# Fitting an antibody Fv to a PqqD family protein

How does an antibody grip a surface where oily and charged groups lie side by side? This site on a PqqD family protein from an Actinomycetes bacterium spreads valine, leucine and isoleucine across strands, loops and a helix, among arginines, asparagines and acidic residues. A binder has to cover the nonpolar groups without depriving the polar ones of water or a partner.

Target sequence: MPGVPDVRPNPEVVFRRLEDEGVLVHLGTNRIYSLNRTGARLWELVAAGHGRSEVKEEMLSEFDVTEQQLEREIETLVSSLLDEGLFTVASSR

Starting Fv: VH: QVQLKESGPGLVQPSQTLSLTCTVSGFSFTGIVLNWVRQATGRGLEWMGGVVLGEYEIYNSALKSRLTITRDTSKSQVFLKMHSLQSEDTATYYCARIKGPDFFQAAQEGAWGQGTTVTVSS VL: DIQMTQSPASLSASLGETVTIECRASEDIRKYLAWYQQKPGKSPQLLIYNADKLYTGVPSRFSGSGSGTQYSLKINSLQSEDVASYFCQHHYRIPITFGGGTKLELK

Folding the sequences together gives this model.
Amino acid sequence: MPGVPDVRPNPEVVFRRLEDEGVLVHLGTNRIYSLNRTGARLWELVAAGHGRSEVKEEMLSEFDVTEQQLEREIETLVSSLLDEGLFTVASSR
Amino acid sequence: QVQLKESGPGLVQPSQTLSLTCTVSGFSFTGIVLNWVRQATGRGLEWMGGVVLGEYEIYNSALKSRLTITRDTSKSQVFLKMHSLQSEDTATYYCARIKGPDFFQAAQEGAWGQGTTVTVSS
Amino acid sequence: DIQMTQSPASLSASLGETVTIECRASEDIRKYLAWYQQKPGKSPQLLIYNADKLYTGVPSRFSGSGSGTQYSLKINSLQSEDVASYFCQHHYRIPITFGGGTKLELK
């Protein structure tokens, strides 16, 4: 997918996994977000330093979805997380 | 289903410290935002503070100088202590899972306990 | 903190009438707005979330609308069981705040 930047969690955001779901707190804005199973897993993989293709491959092995469906969900989620300031664009290197 | 139950004294004296307990059952106590809200007759609902993510305490700035919220995750309990009670602290005190923002579908609901009435009088 | 201003403070209406309750936020809350119903002696019960989404089991005569800083709860065809106090609450960020409430009574 062209145009999807490398991303990382904003260091001001705290994440906690709740069984199949996740909760994010942005300490700078005091906003709280709920993530479903897909979103929580995406966050964990990105936070662990996995790149875009590795995130996709790991999630395809864990979820019963088509590759096309997953790519659309990842693109939408990453875009939303960037818009809310929960992800930031990673420096190349 | 998630159930919340408040417990504590019904009648307290001015200047004393209020101690309330919220017990969570029917769901794992993990990372849930649990809140204390009070309601005095003739006044609306006032958010007092809460436990976020099961680890962080947040407070209404107007109350924080005399308010302490703590937790015991092994017992699925959240505690409220409020010092220097006055008659205007007479209210029904609720613990609640107040509806929060949903980024993606999450299973959280706006569950409230039945409330516990605290009267501050001589 | 986000301040929620609710109007009117009290309201009398007849059975079968349509009533509207207003809620204004001090800043854009992006439709993260909930409405609660509270009957005497009971805890608040969720009616509407995300400004216009009906909570499970809530009668369709209740509806919510609005965006930005202005929101409304509408009750069509008022029924006797709708006698209650109604509160708005933003669920946009911490700290959570509520409107002052609207007490609805029958004429």

Every structure and binding effect described here is computed rather than measured. Residues are numbered sequentially along each chain, not by an antibody scheme. Each candidate is built on and compared with the running best, initially the starting Fv, which has no reliably predicted position on the target.

## Heavy V33L + light Y92R

What happens when CDR-H1 gains a longer aliphatic side chain and CDR-L3 trades a ring for a positive charge?

Result: The pair is computed to be unfavorable and is dropped. Neither Fv docks convincingly, so contacts cannot say which mutation is responsible.

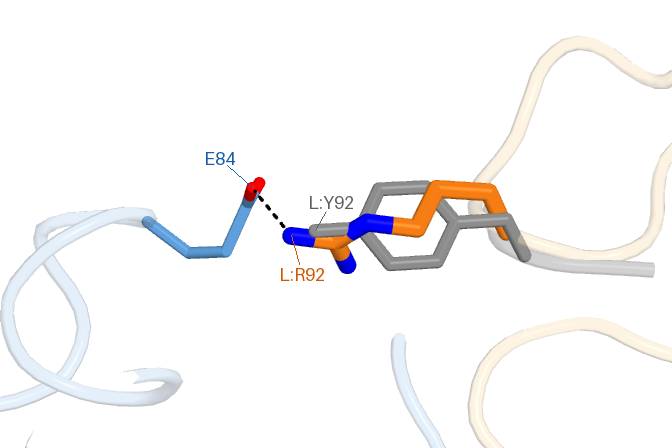
Light Y92R near target E84, with the old binder laid onto the new pose, the old side chain gray, the new one orange and the target blue. These views use one predicted model apiece and draw its polar contacts as dashes; only those that persist from model to model count as bonds in the text.

## Heavy D102Q

How does a neutral amide fare in place of this CDR-H3 aspartate?

Result: Heavy D102Q is predicted to destabilize the complex, so aspartate stays. The lost charge may matter, although there is no trustworthy pose to check.

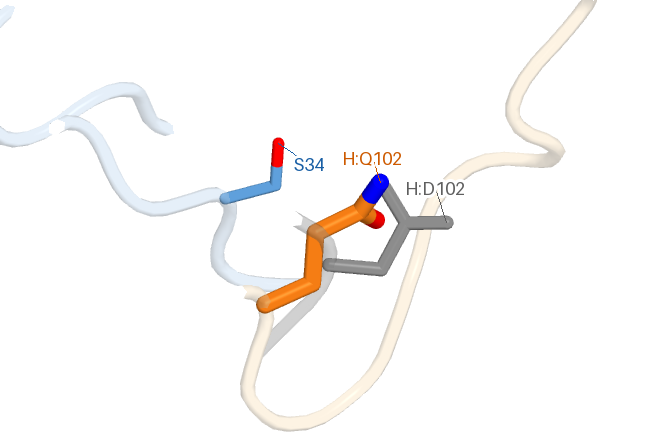
Heavy D102Q beside target S34.

## Heavy A107R

What does a long, positive side chain do in place of a CDR-H3 methyl group?

Result: Predicted stability is essentially unchanged, and the mutation is not kept. The Fv's placement remains uncertain.

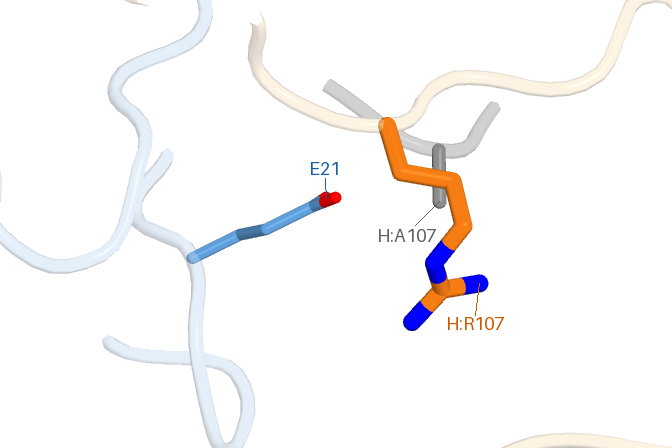
Heavy A107R with target E21.

## Heavy T30G + light Y32F

What if CDR-H1 loses a side chain while CDR-L1 loses a hydroxyl?

Result: The combination is computed to be neutral. No clear binding mode emerges, and the starting Fv remains the running best.

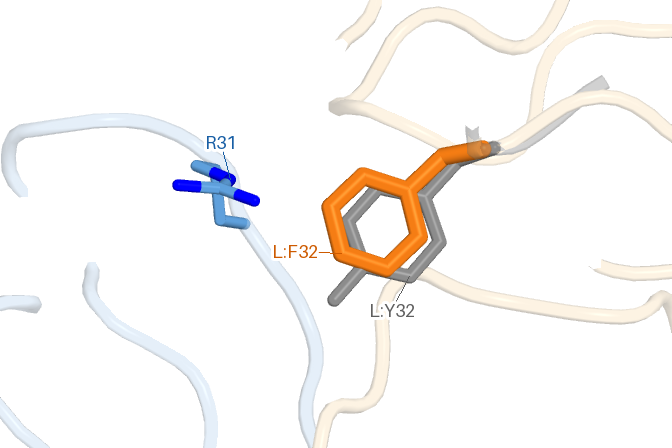
Light Y32F next to target R31.

## Light R30S

Does it matter if a CDR-L1 arginine shrinks to serine?

Result: The prediction is about the same, so arginine stays. With the docking unresolved, this says little about its role in a formed interface.

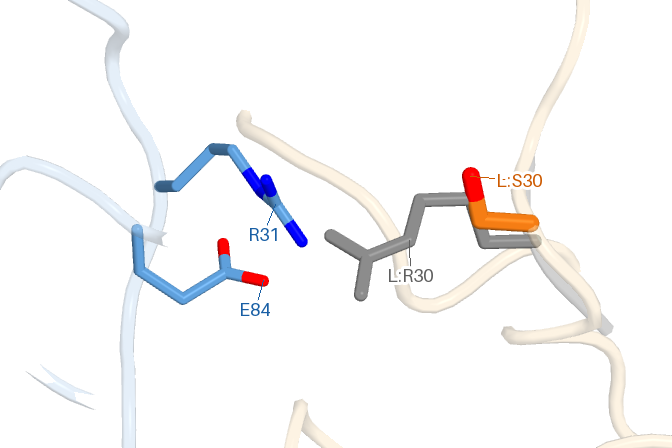
Light R30S with target R31 and E84.

## Heavy D102S + light R93H

What follows from replacing an acid in CDR-H3 and an arginine in CDR-L3?

Result: Together they are predicted to destabilize the complex and are discarded. This echoes heavy D102Q, but the second mutation and the uncertain pose leave the cause open.

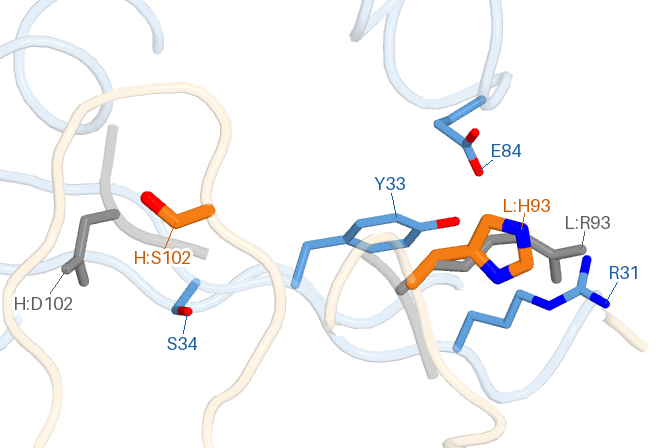
Heavy D102S and light R93H near target R31, Y33, S34 and E84, with the old binder overlaid on the new pose.

## Heavy F104G

How does CDR-H3 respond when a bulky phenylalanine becomes glycine?

Result: Heavy F104G is computed to be favorable, and this candidate becomes the running best. The Fv now takes a defined pose, yet the glycine makes no consistent contact with the target. The benefit is probably indirect: removing the ring may clear an obstruction, or glycine may let the loop bend so that its neighbors reach the surface.

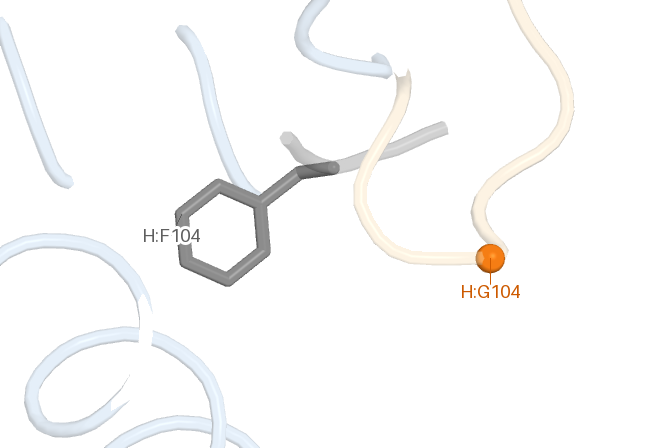
Heavy F104G, with the old binder laid onto the new pose and no target residue close enough to draw.

## Heavy L53F

How does an aromatic ring compare with leucine in CDR-H2?

Result: The swap is computed to be neutral, and leucine stays. Both side chains rest against target V14, R16, V23 and V25, suggesting that this largely nonpolar patch accepts either shape.

Elsewhere, gains and losses appear to cancel. Heavy F103 adds backbone hydrogen bonds with target S34 and N36, while heavy Q105 lets go of target N36 and heavy V52 leaves target I32.

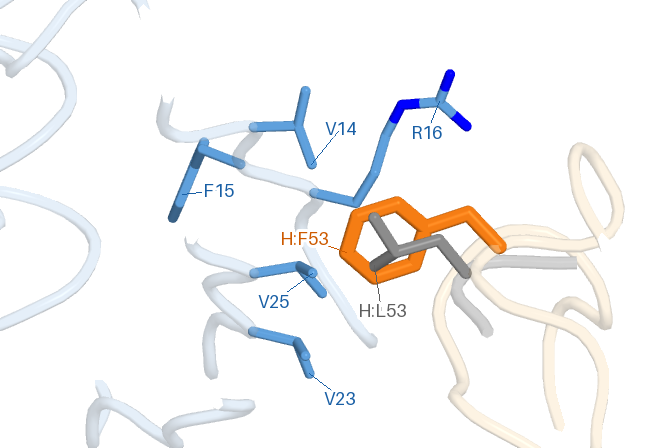
Heavy L53F among target V14, F15, R16, V23 and V25.

## Light R30Y + light Y92W

What does extra aromatic bulk do in the light-chain loops?

Result: This candidate is predicted to destabilize the complex and is set aside. In the running best, light R30 forms a salt bridge with target E84, despite lying near the like charge of target R31. Light Y92 lies against that target arginine and hydrogen-bonds to it. After mutation, the pose is no longer dependable. Losing the salt bridge or the light Y92 interactions could explain this, but the two cannot be separated.

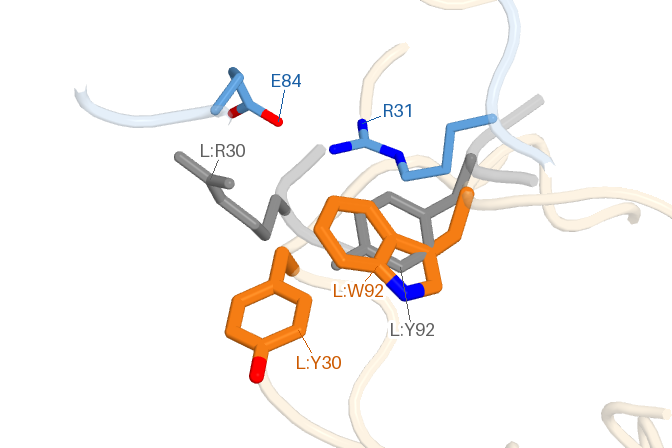
Light R30Y and Y92W with target R31 and E84.

## Heavy Q105N + light I94L

What comes of shortening a CDR-H3 amide and moving a side-chain branch in CDR-L3?

Result: Computed stability holds about level, and neither mutation is carried forward. Heavy Q105 nestles against target N36 and hydrogen-bonds to it, whereas the shorter asparagine only grazes it. Light L94 preserves isoleucine's backbone hydrogen bond with target N30 and its contact with target I32, and adds packing against target N30. One change may offset the other.

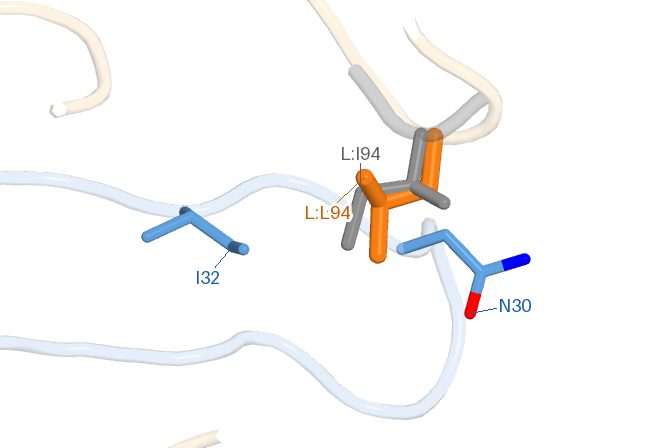
Light I94L beside target N30 and I32.

## Heavy G26L + heavy D102E

What if a CDR-H1 glycine becomes leucine and the CDR-H3 acid lengthens by one carbon?

Result: The pair is computed to make little difference, so the running best stands. Heavy position 26 loses a faint contact with target E19, while heavy E102 settles against target S34, which aspartate only brushes. The pose shifts: heavy V33 and V52 move from target I32 to V23, and heavy R97 gains a salt bridge with target E21. Unlike glutamine and serine, glutamate keeps the negative charge, which may be why it is tolerated.

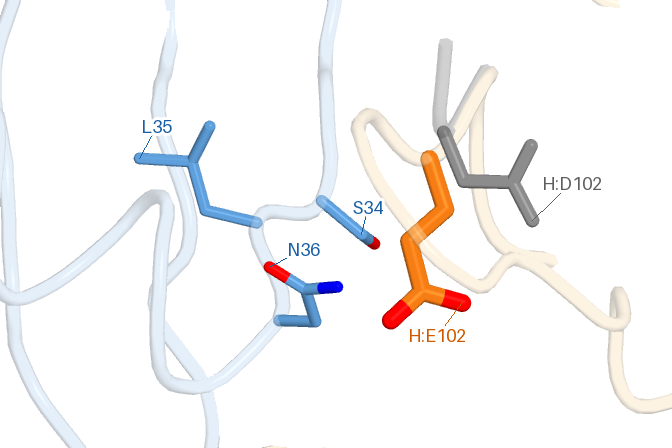
Heavy D102E near target S34, L35 and N36.

## Heavy T30D + heavy F103H

How do an acid in CDR-H1 and a more polar ring in CDR-H3 fare together?

Result: They are computed to be unfavorable and are not kept. Heavy T30 only skims target R16, R17 and L18, but heavy F103 fills a mostly hydrophobic surface formed by target Y33, L35, L77, S80, L81, E84 and L86. The candidate cannot be placed reliably. Histidine plausibly suits that surface poorly, though the new aspartate may also contribute.

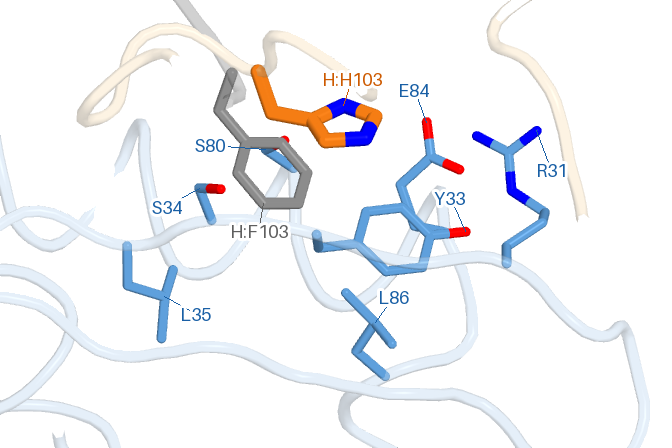
Heavy F103H with target R31, Y33, S34, L35, S80, E84 and L86.

## Heavy F103I + heavy A106H

What happens when that phenylalanine becomes isoleucine and a nearby alanine becomes histidine?

Result: The pair is predicted to stabilize the complex greatly and joins heavy F104G in the running best. Heavy I103 contacts target Y33 and E84, a smaller footprint than phenylalanine's. Heavy H106 lightly touches target S34, where alanine lightly touches target E21.

These local contacts hardly explain the gain, but the pose also shifts. Heavy T30 gains a backbone hydrogen bond to target R16, heavy V33 meets target V25, and heavy N35 hydrogen-bonds to target N30. Light R30 escapes the like charge of target R31, although heavy P101 loses a backbone bond with target S34 and heavy V52 leaves target I32. The Fv may simply sit better overall, and neither mutation can take the credit alone.

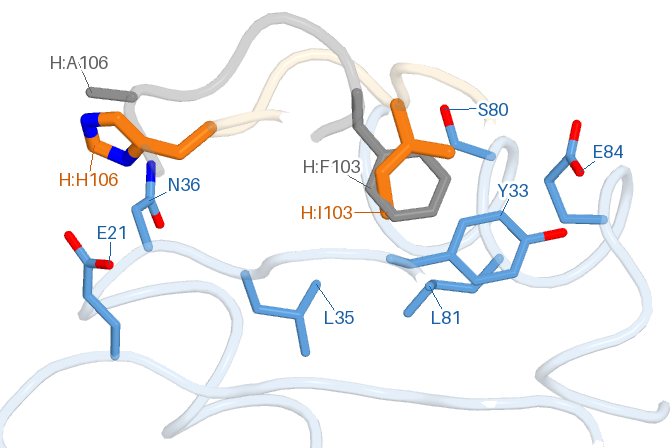
Heavy F103I and A106H among target E21, Y33, L35, N36, S80, L81 and E84.

## Heavy D102Q

How does this same amide substitution behave in the remodelled loop?

Result: Here it is computed to be strongly unfavorable, and aspartate stays. The aspartate has no persistent target contact, and glutamine merely brushes target S34, yet the Fv moves. Heavy T30 trades its backbone bond to target R16 for contacts with target E19, and heavy V33 loses target V25 and I32. An indirect role for the negative charge, perhaps in shaping the loop, would fit every variant tried here.

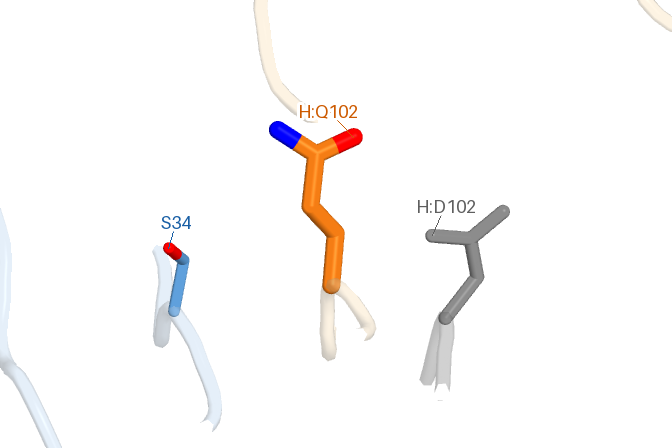
Heavy D102Q with target S34.

## Heavy Q108V

What does a short, branched hydrophobe do in place of this CDR-H3 glutamine?

Result: Valine is predicted to destabilize the complex severely and is rejected. Heavy Q108 lies against target I32, whereas valine only grazes target E21. As the pose shifts, heavy T30, V33 and N35 lose their respective interactions with target R16, V25 and N30. Glutamine's reach may matter more here than added hydrophobicity.

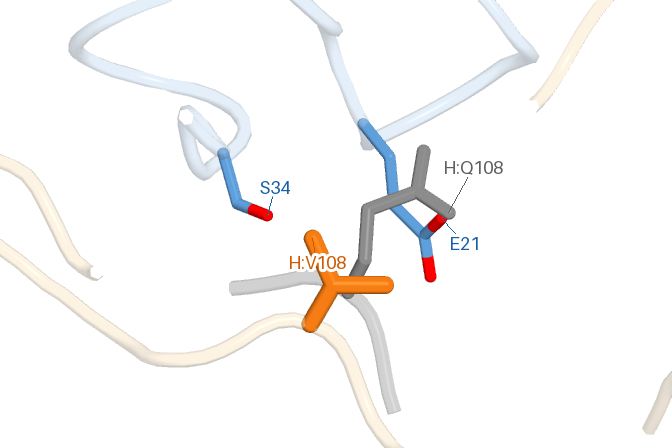
Heavy Q108V near target E21 and S34, with the old binder superposed on the new pose.

## Heavy F103I + heavy F104G + heavy A106H

The best design overall carries these three CDR-H3 mutations. It is computed to be far more favorable than the start, and its interface is predicted with confidence.

Final Fv: VH: QVQLKESGPGLVQPSQTLSLTCTVSGFSFTGIVLNWVRQATGRGLEWMGGVVLGEYEIYNSALKSRLTITRDTSKSQVFLKMHSLQSEDTATYYCARIKGPDIGQHAQEGAWGQGTTVTVSS VL: DIQMTQSPASLSASLGETVTIECRASEDIRKYLAWYQQKPGKSPQLLIYNADKLYTGVPSRFSGSGSGTQYSLKINSLQSEDVASYFCQHHYRIPITFGGGTKLELK

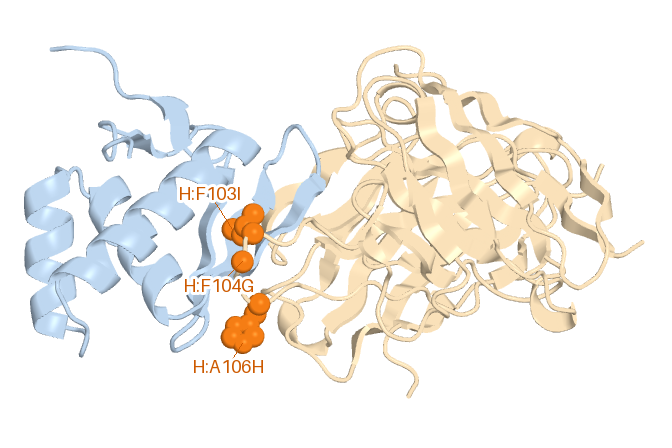
The whole final complex, with the target pale blue, the binder pale orange and the side chains that differ from the start as orange spheres.

## What this target wants from a binder

The predictions favor nonpolar cover for target V14, V25, L27 and I32, supplied by heavy V33, V52, L53 and Y56. Phenylalanine is also tolerated at heavy 53 in an earlier pose. Heavy Q108 reaches target I32 and appears to need its length.

Around this patch, they favor polar partners. Target R16 receives a salt bridge from heavy E55 and backbone hydrogen bonds from heavy T30 and L53. The amides of heavy N35 and Q105 bond to target N30 and N36, respectively. Light H91, Y92 and I94 hold the target stretch from G28 to R31, largely through hydrogen bonds involving backbone atoms. Light R30 bonds to the backbone of target D83, and light Y32 to target E84.

In CDR-H3, the predictions favor an acid at heavy 102, glycine at heavy 104, and isoleucine at heavy 103 together with histidine at heavy 106. They argue against neutralizing heavy D102 or shortening heavy Q108 to valine. Histidine at heavy 103 and replacements for light Y92 also look risky, though these appear only in paired mutations. Heavy D102 and G104 show that a residue can matter to predicted binding without any steady contact of its own.